# Shaping a minibinder for a nuclear transport factor 2 family protein

The target, a nuclear transport factor 2 family protein from Alphaproteobacteria: MIRRTEAMTLAFNTGEARQWYELARPADDVTLMAPFGGPTVRGFDSGPDYLARLSRLYRNGDARLEGMEAYASEDLIVLAFVERQRIEVHGLPSQDWSLRVTQVYRRDGADWELVHRHADPMVRALPLERVAAIARGD

The starting design, a 68-residue minibinder: SLASRAELLRMAERVREMLDDPDADREEIEAAFSEFRSADFQAVFGGEPDLDEVEDRYEEALARLRAR

In silico complex, binder last:
């Protein structure tokens, strides 16, 4: 599962949304907590129009997974790691876009499906006062 | 909260109007465009439907801003 998680991350970061979809196999009940905050996204639209829009968000990115922790049972795999990556994000110049990530996979017959991803950009520790301001919405 | 399609179109129109105004300040245009970019990015990630017109306006605004 670890190598597949790295492959799907690279696919997403290079604008290959169809390839990401085929590798991730998001469940009908998948939940995604985006690295920029906001409400939890539930479900995934695999239609070609949405995949095309999604493919334009990230360009020319790389990916390397670091600090991998894996927790497994018969029916669930939980991976916790850091995505080390530089990406052209939505027309911005290439920048550090490293994220702390938790991904949860559920067994689906002989294979695994993505049921949850949580990410945040707080790889570097922030001063407490800045964290408090973020929490207040400042 | 995520911007709706209607809010995104209003942001796009504000940016277009500023780009059309020869007296508009570049820093103000860039600030308005930055707000639009952020809202659009979040709406696409959030799966907001029917964004083709918004995306067309976004790409046009980006191209015009880069040409200045």
């Amino acid at each position: 599962m670890i190598r597949r998680t790295e492959a799907m991350t690279l696919a997403f970061n290079t604008g290959e949304a169809r390839q990401w979809y085929e590798l991730a196999r998001p469940a009908d009940d998948v939940t995604l907590m985006a690295p920029f905050g906001g409400p939890t996204v539930r479900g995934f639209d695999s239609g070609p129009d949405y995949l095309a829009r999604l493919s334009r968000l990230y360009r020319n990115g790389d990916a390397r997974l670091e600090g991998m922790e894996a927790y497994a049972s018969e029916d669930l795999i939980v991976l916790a790691f850091v995505e080390r990556q530089r990406i052209e994000v939505h027309g911005l110049p290439s920048q550090d876009w490293s994220l702390r990530v938790t991904q949860v996979y559920r067994r689906d017959g002989a294979d695994w499906e993505l049921v949850h991803r949580h990410a945040d950009p707080m790889v570097r520790a922030l001063p407490l006062e800045r964290v408090a301001a973020i929490a207040r919405g400042d | 909260s995520l911007a709706s399609r209607a809010e995104l179109l209003r942001m796009a129109e504000r940016v277009r109007e500023m780009l059309d105004d020869p007296d508009a300040d570049r820093e103000e245009i860039e600030a308005a465009f930055s707000e639009f970019r952020s809202a659009d990015f979040q709406a696409v990630f959030g799966g907001e439907p029917d964004l083709d017109e918004v995306e067309d306006r976004y790409e046009e605004a980006l191209a015009r801003l880069r040409a200045r």

The site on the target combines a helical stretch, bearing Tyr50, Arg53, Leu54, Arg56 and Leu57, with loops that supply Phe36 and the segment from Val89 to Leu92. The binder faces it mainly with its second and third helices. Every structure and effect described here comes from computation, not measurement. Each mutant is compared with the parent sequence, meaning the best design so far.

## The edges of the site

What happens when the binder's Leu51, in the loop before helix 3, becomes Ala? The mutant is expected to be a weaker binder. Both side chains only graze target Arg53, but contacts shift nearby. Binder Asp52 loses its salt bridge to that arginine, which may outweigh new contacts from binder Glu48, Glu55 and Leu62.

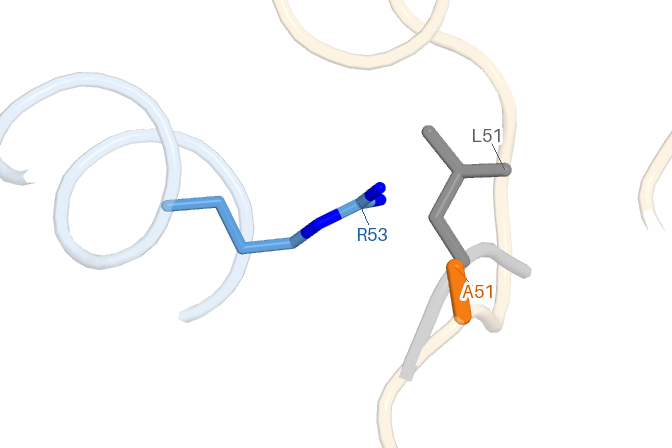
Leu51 to Ala beside target Arg53, with the old side chain gray, the new one orange and the target blue. Only one of the repeated predictions is pictured each time, with dashes for its possible hydrogen bonds; the text follows the consensus of the predictions, so the two can differ.

How does Arg37 to Phe, in the binder's helix 2, fare? Predicted binding is much weaker. Arginine lies against target His90 and Leu92, whereas with phenylalanine the binder cannot be placed reliably.

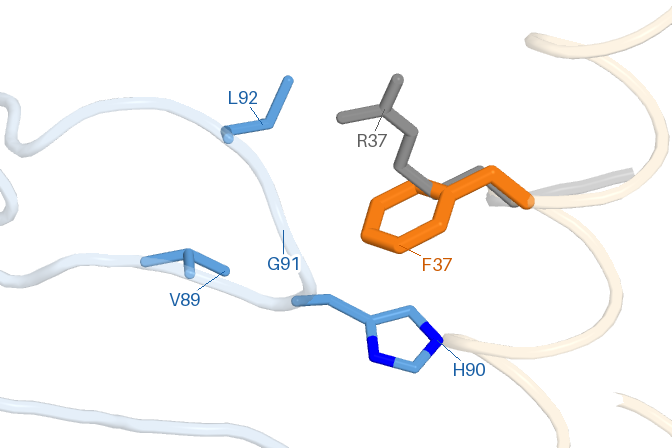
Arg37 to Phe, laid onto the earlier design's pose, near target His90 and Leu92.

And binder Arg37 to His, a smaller, more polar ring? This too is expected to be a far weaker binder, and its placement is uncertain. Neither ring seems to replace arginine's long, flexible, charged side chain against the target loop.

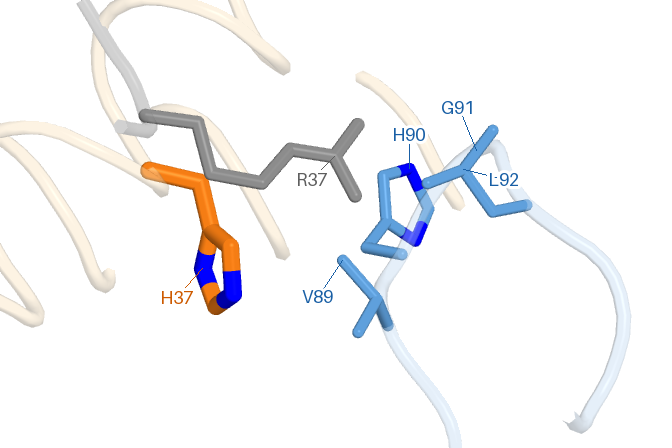
Arg37 to His beside target Val89 through Leu92.

## The target's helix and neighboring loops

What does Glu55 to Leu do in the binder's helix 3? It is expected to make a much stronger binder. Glutamate only brushes target Arg53 and His90, while leucine rests against Arg53 and Arg56, whose hydrocarbon stems offer a nonpolar surface. Binder Asp56 and Glu59 gain salt bridges to target Arg56, and binder Phe45 reaches target Leu54, although binder Val44 gives up a backbone hydrogen bond to target Tyr50. Leucine may seat the helix so that its acidic neighbors can pair up. This mutant becomes the parent sequence.

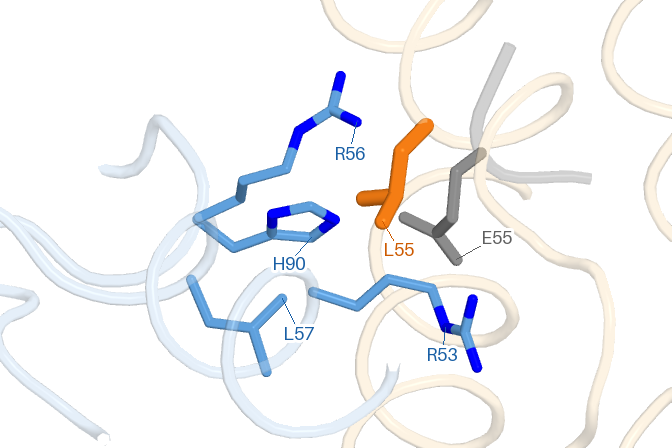
Glu55 to Leu among target Arg53, Arg56, Leu57 and His90.

What follows from Asp40 to Thr in the binder's helix 2? Expected binding falls sharply. Aspartate hydrogen-bonds to target His90, and the mutant has no dependable pose. Threonine branches close to the backbone and may not put an oxygen within reach.

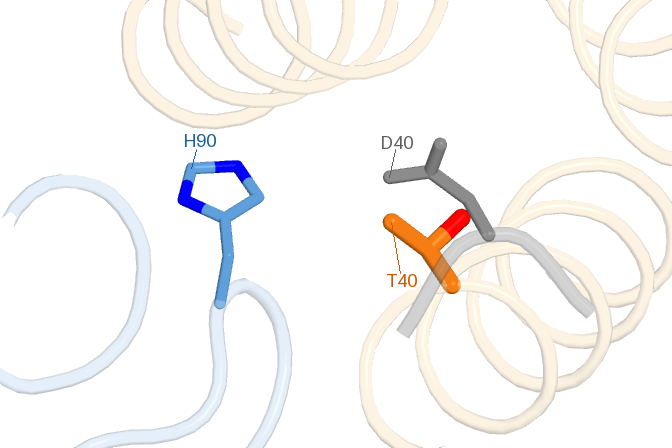
Asp40 to Thr next to target His90.

What if binder Leu55 becomes Tyr? A much weaker binder is predicted. Tyrosine stays against target Arg56 and hydrogen-bonds to target Arg59, but no longer packs against Arg53. Both salt bridges to Arg56 disappear, as does the backbone hydrogen bond between binder Phe45 and target Tyr50.

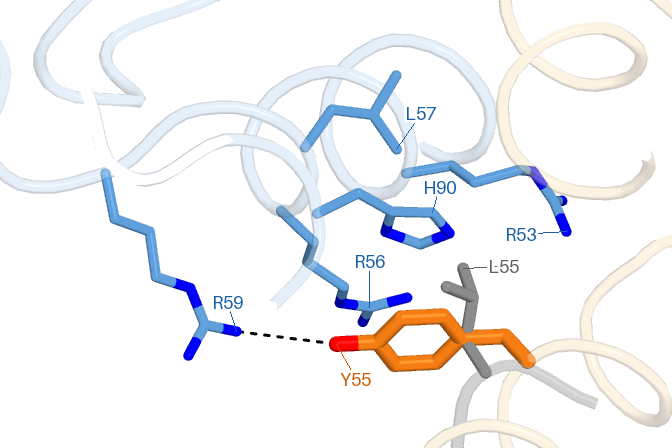
Leu55 to Tyr with target Arg53, Arg56 and Arg59.

How about binder Leu55 to Phe, the same ring without a hydroxyl? Again, the mutant is expected to bind far more weakly. It keeps contact with target Arg56 but loses the Arg53 packing and the same two salt bridges, suggesting that the bulky ring itself fits poorly.

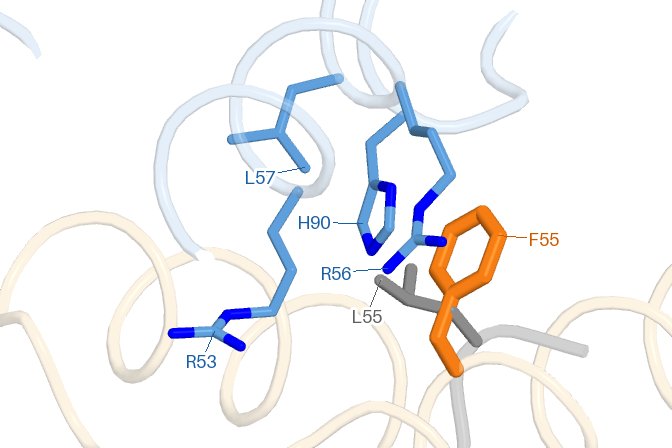
Leu55 to Phe facing target Arg53 and Arg56.

What comes of Phe41 to Val in the binder's helix 2? Modelled binding weakens greatly. Phenylalanine spans target Phe36, Leu57, Tyr58, Val89 and His90, while valine misses Tyr58 and Val89 and is probably too small for this largely nonpolar patch. Binder Phe45 also leaves target Leu54, and binder Asp56 loses its salt bridge.

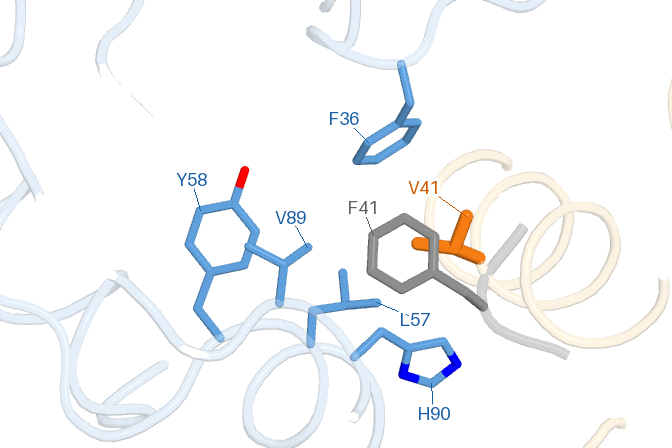
Phe41 to Val amid target Phe36, Leu57, Tyr58, Val89 and His90.

How does binder Leu55 to Asp do, with an acid facing two arginines? It is expected to be a much weaker binder. Aspartate does form salt bridges with target Arg53 and Arg56, but binder Asp56 loses its own, and binder Phe45 loses its contacts with target Tyr50 and Leu54. Leucine's nonpolar shape appears to support the surrounding interface better than a charge does.

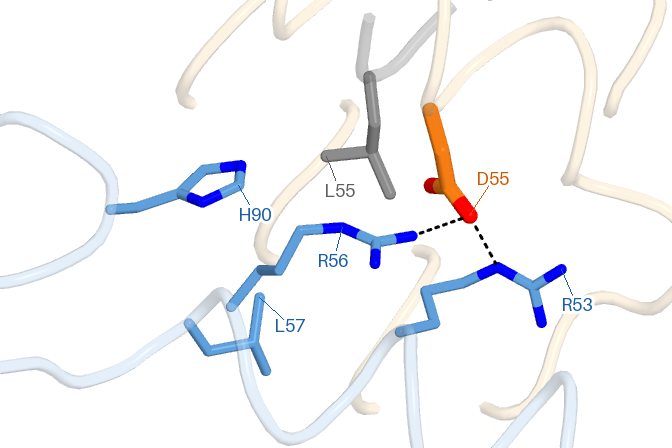
Leu55 to Asp alongside target Arg53 and Arg56.

What is the effect of binder Asp40 to Tyr? The prediction is far weaker binding. No trustworthy pose emerges, so one can only infer that the large ring cannot reproduce aspartate's hydrogen bond to target His90.

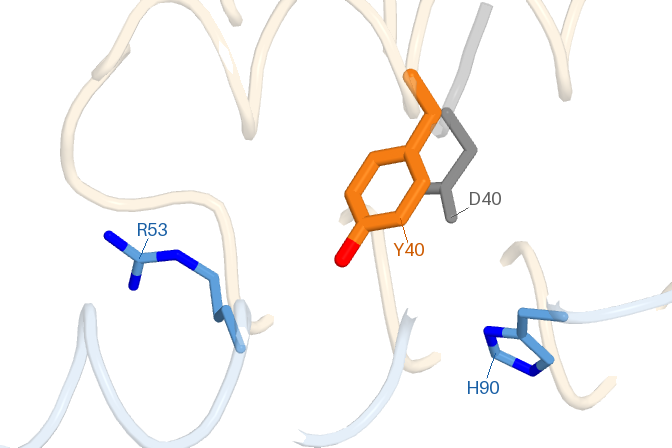
Asp40 to Tyr near target Arg53 and His90.

## Helix 3 along the His90 loop

What happens when the binder's Tyr58 becomes Arg? A far weaker binder is expected. Tyrosine lies against target His90 and hydrogen-bonds to its backbone. Arginine still touches His90 and hydrogen-bonds both to it and to the backbone of target Arg56, so the contacts do not readily explain the drop. Losing the ring, or adding positive charge near the target's arginines, may be responsible.

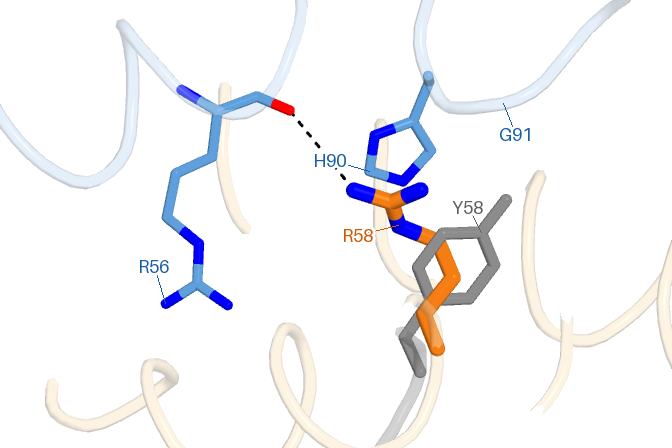
Binder Tyr58 to Arg with target Arg56, His90 and Gly91.

One turn along, what does binder Leu62 to Phe do? It greatly weakens predicted binding. Leucine skims target Gly91, and phenylalanine packs against it more fully. That added contact leaves the result unexplained.

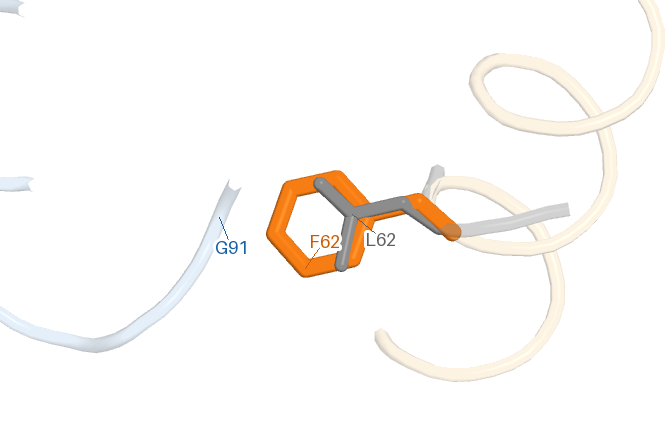
Leu62 to Phe opposite target Gly91.

## Around Arg53 and Arg56

How does binder Asp56 to Glu, the same charge on a longer side chain, turn out? The mutant is expected to be a much weaker binder. Aspartate forms a salt bridge with target Arg56, while glutamate finds no lasting partner on the target. The pairing seems to depend on length as well as charge.

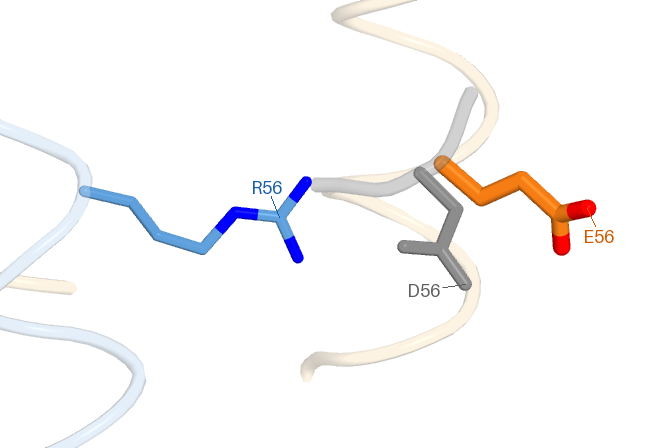
Asp56 to Glu beside target Arg56.

What about Val44 to Glu in the binder's helix 2? Computed binding drops steeply. Valine sits against target Arg53 and Leu57, and the mutant cannot be positioned with confidence. Burying a charge beside the leucine may cost more than the arginine can repay.

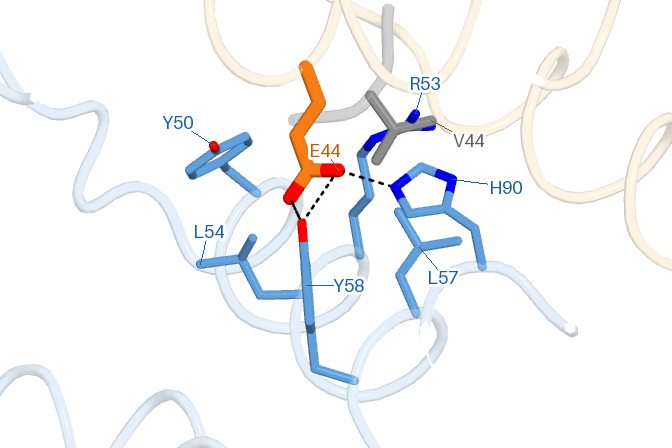
Val44 to Glu with target Tyr50, Arg53, Leu54 and Leu57.

What results from Asp52 to Phe in the binder's helix 3? Much weaker binding is predicted. The ring touches target Asp49, Ala52 and Arg53 but cannot keep aspartate's salt bridge to Arg53. Binder Leu55 also slips off target Arg56, and binder Phe45 loses its hydrogen bond to target Tyr50. The new packing apparently does not cover these losses.

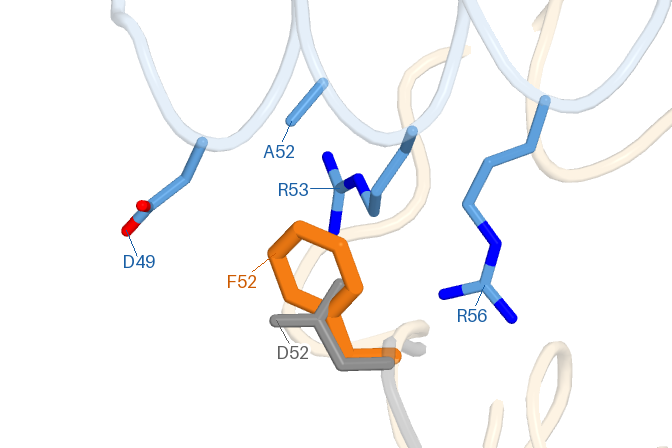
Asp52 to Phe near target Asp49, Ala52 and Arg53.

## Beside His90

What if binder Asp40 becomes Asn? Expected binding is about the same, and the parent sequence keeps aspartate. Asparagine preserves the hydrogen bond to target His90 and also packs against it. Taken with threonine and tyrosine, this suggests that shape and hydrogen bonding matter more here than charge.

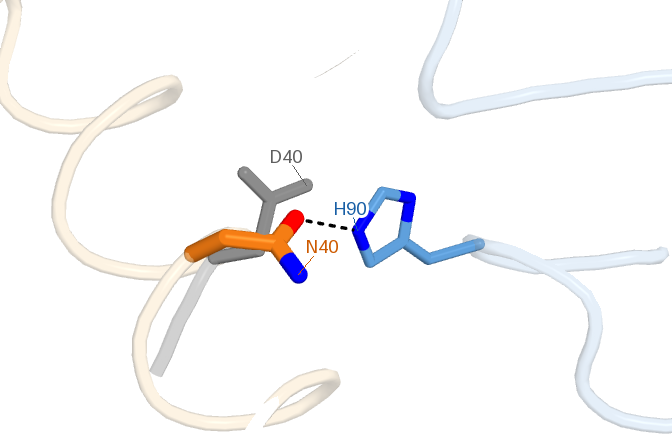
Asp40 to Asn facing target His90.

How does the binder's Tyr58 to Phe compare? It is expected to be a stronger binder. The mutation removes the hydrogen bond to the backbone of target His90 but keeps the ring against that residue. Perhaps the bond does not repay the cost of taking a hydroxyl out of water. This mutant, which also carries Leu55, becomes the parent sequence.

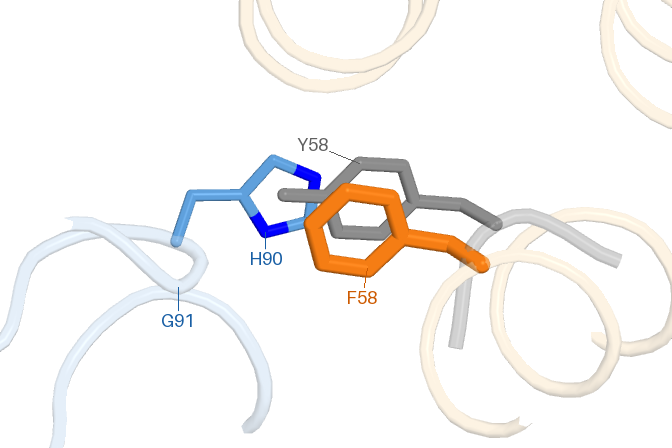
Binder Tyr58 to Phe beside target His90 and Gly91.

## The end of helix 2 and the following loop

What does Asp50 to His do in the binder's loop? It gives a far weaker predicted binder. Aspartate hardly meets target Arg53, whereas histidine packs against it and adds a backbone hydrogen bond. Meanwhile, binder Val44 loses Arg53, and binder Phe45 loses target Tyr50 and Leu54, so the loop's gain may come at the expense of helix 2.

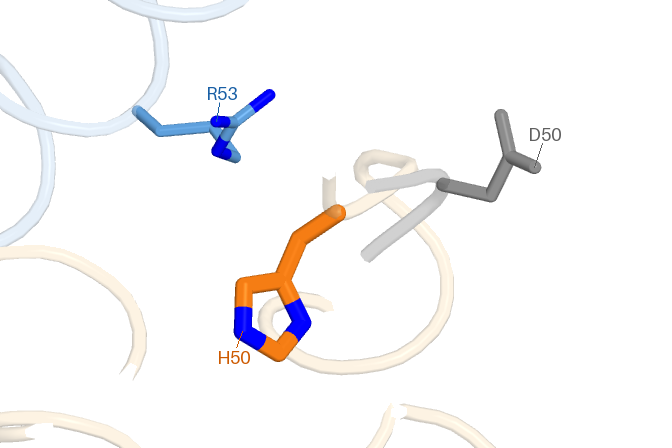
Asp50 to His next to target Arg53.

What happens with binder Phe45 to Lys? The mutant is expected to bind much more weakly. Phenylalanine nestles against target Phe36, Leu54 and Leu57, while lysine leaves the pose unresolved. A charged side chain is probably ill suited to this greasy surface.

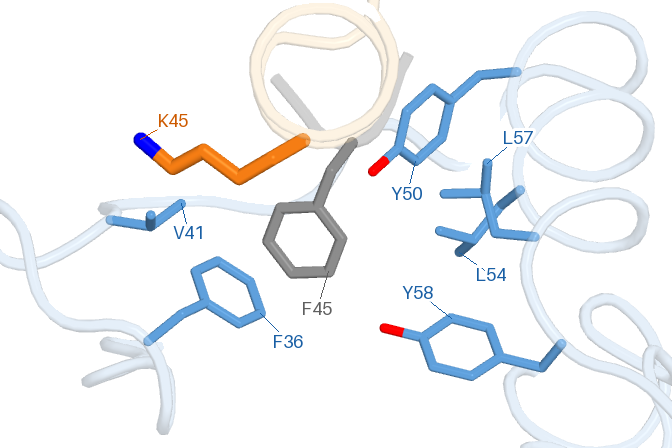
Phe45 to Lys, laid onto the earlier design's pose, among target Phe36, Tyr50, Leu54 and Leu57.

## The whole interface

The best design carries Glu55 to Leu and Tyr58 to Phe. Its interface is confidently predicted, and it is expected to be a much stronger binder than the starting design.

Its sequence: SLASRAELLRMAERVREMLDDPDADREEIEAAFSEFRSADFQAVFGGEPDLDEVLDRFEEALARLRAR

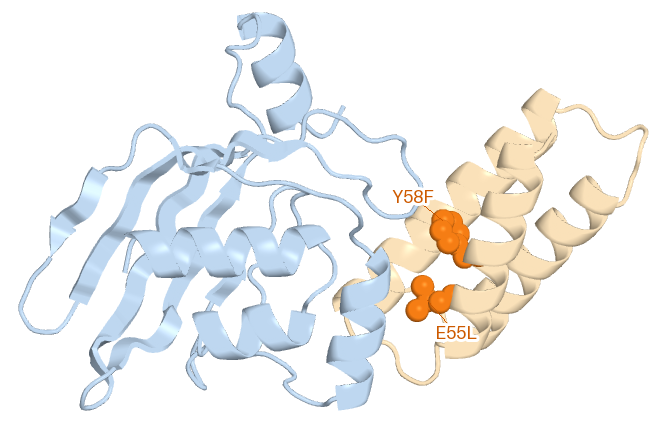
The final complex, with the target pale blue, the binder pale orange, and binder Leu55 and Phe58 as orange spheres.

On the binder's helix 2, the predictions favor a nonpolar core of Phe41, Val44 and Phe45 over the target's Phe36 and Leu57 patch. Beside target His90, they favor the binder's long Arg37 and a short hydrogen-bonding residue, Asp or Asn, at position 40.

On helix 3, they favor Leu55 against the target's two arginines and the plain ring of Phe58 against target His90. Binder acids complete the interface, with Asp52 paired to target Arg53, and Asp56 and Glu59 to target Arg56.

In the binder, the predictions disfavor charged replacements at 44, 45, 55 and 58, rings at 37, 40, 50, 52, 55 and 62, smaller side chains at 41 and 51, and a longer acid at 56. A new contact is best judged by what happens to the contacts around it.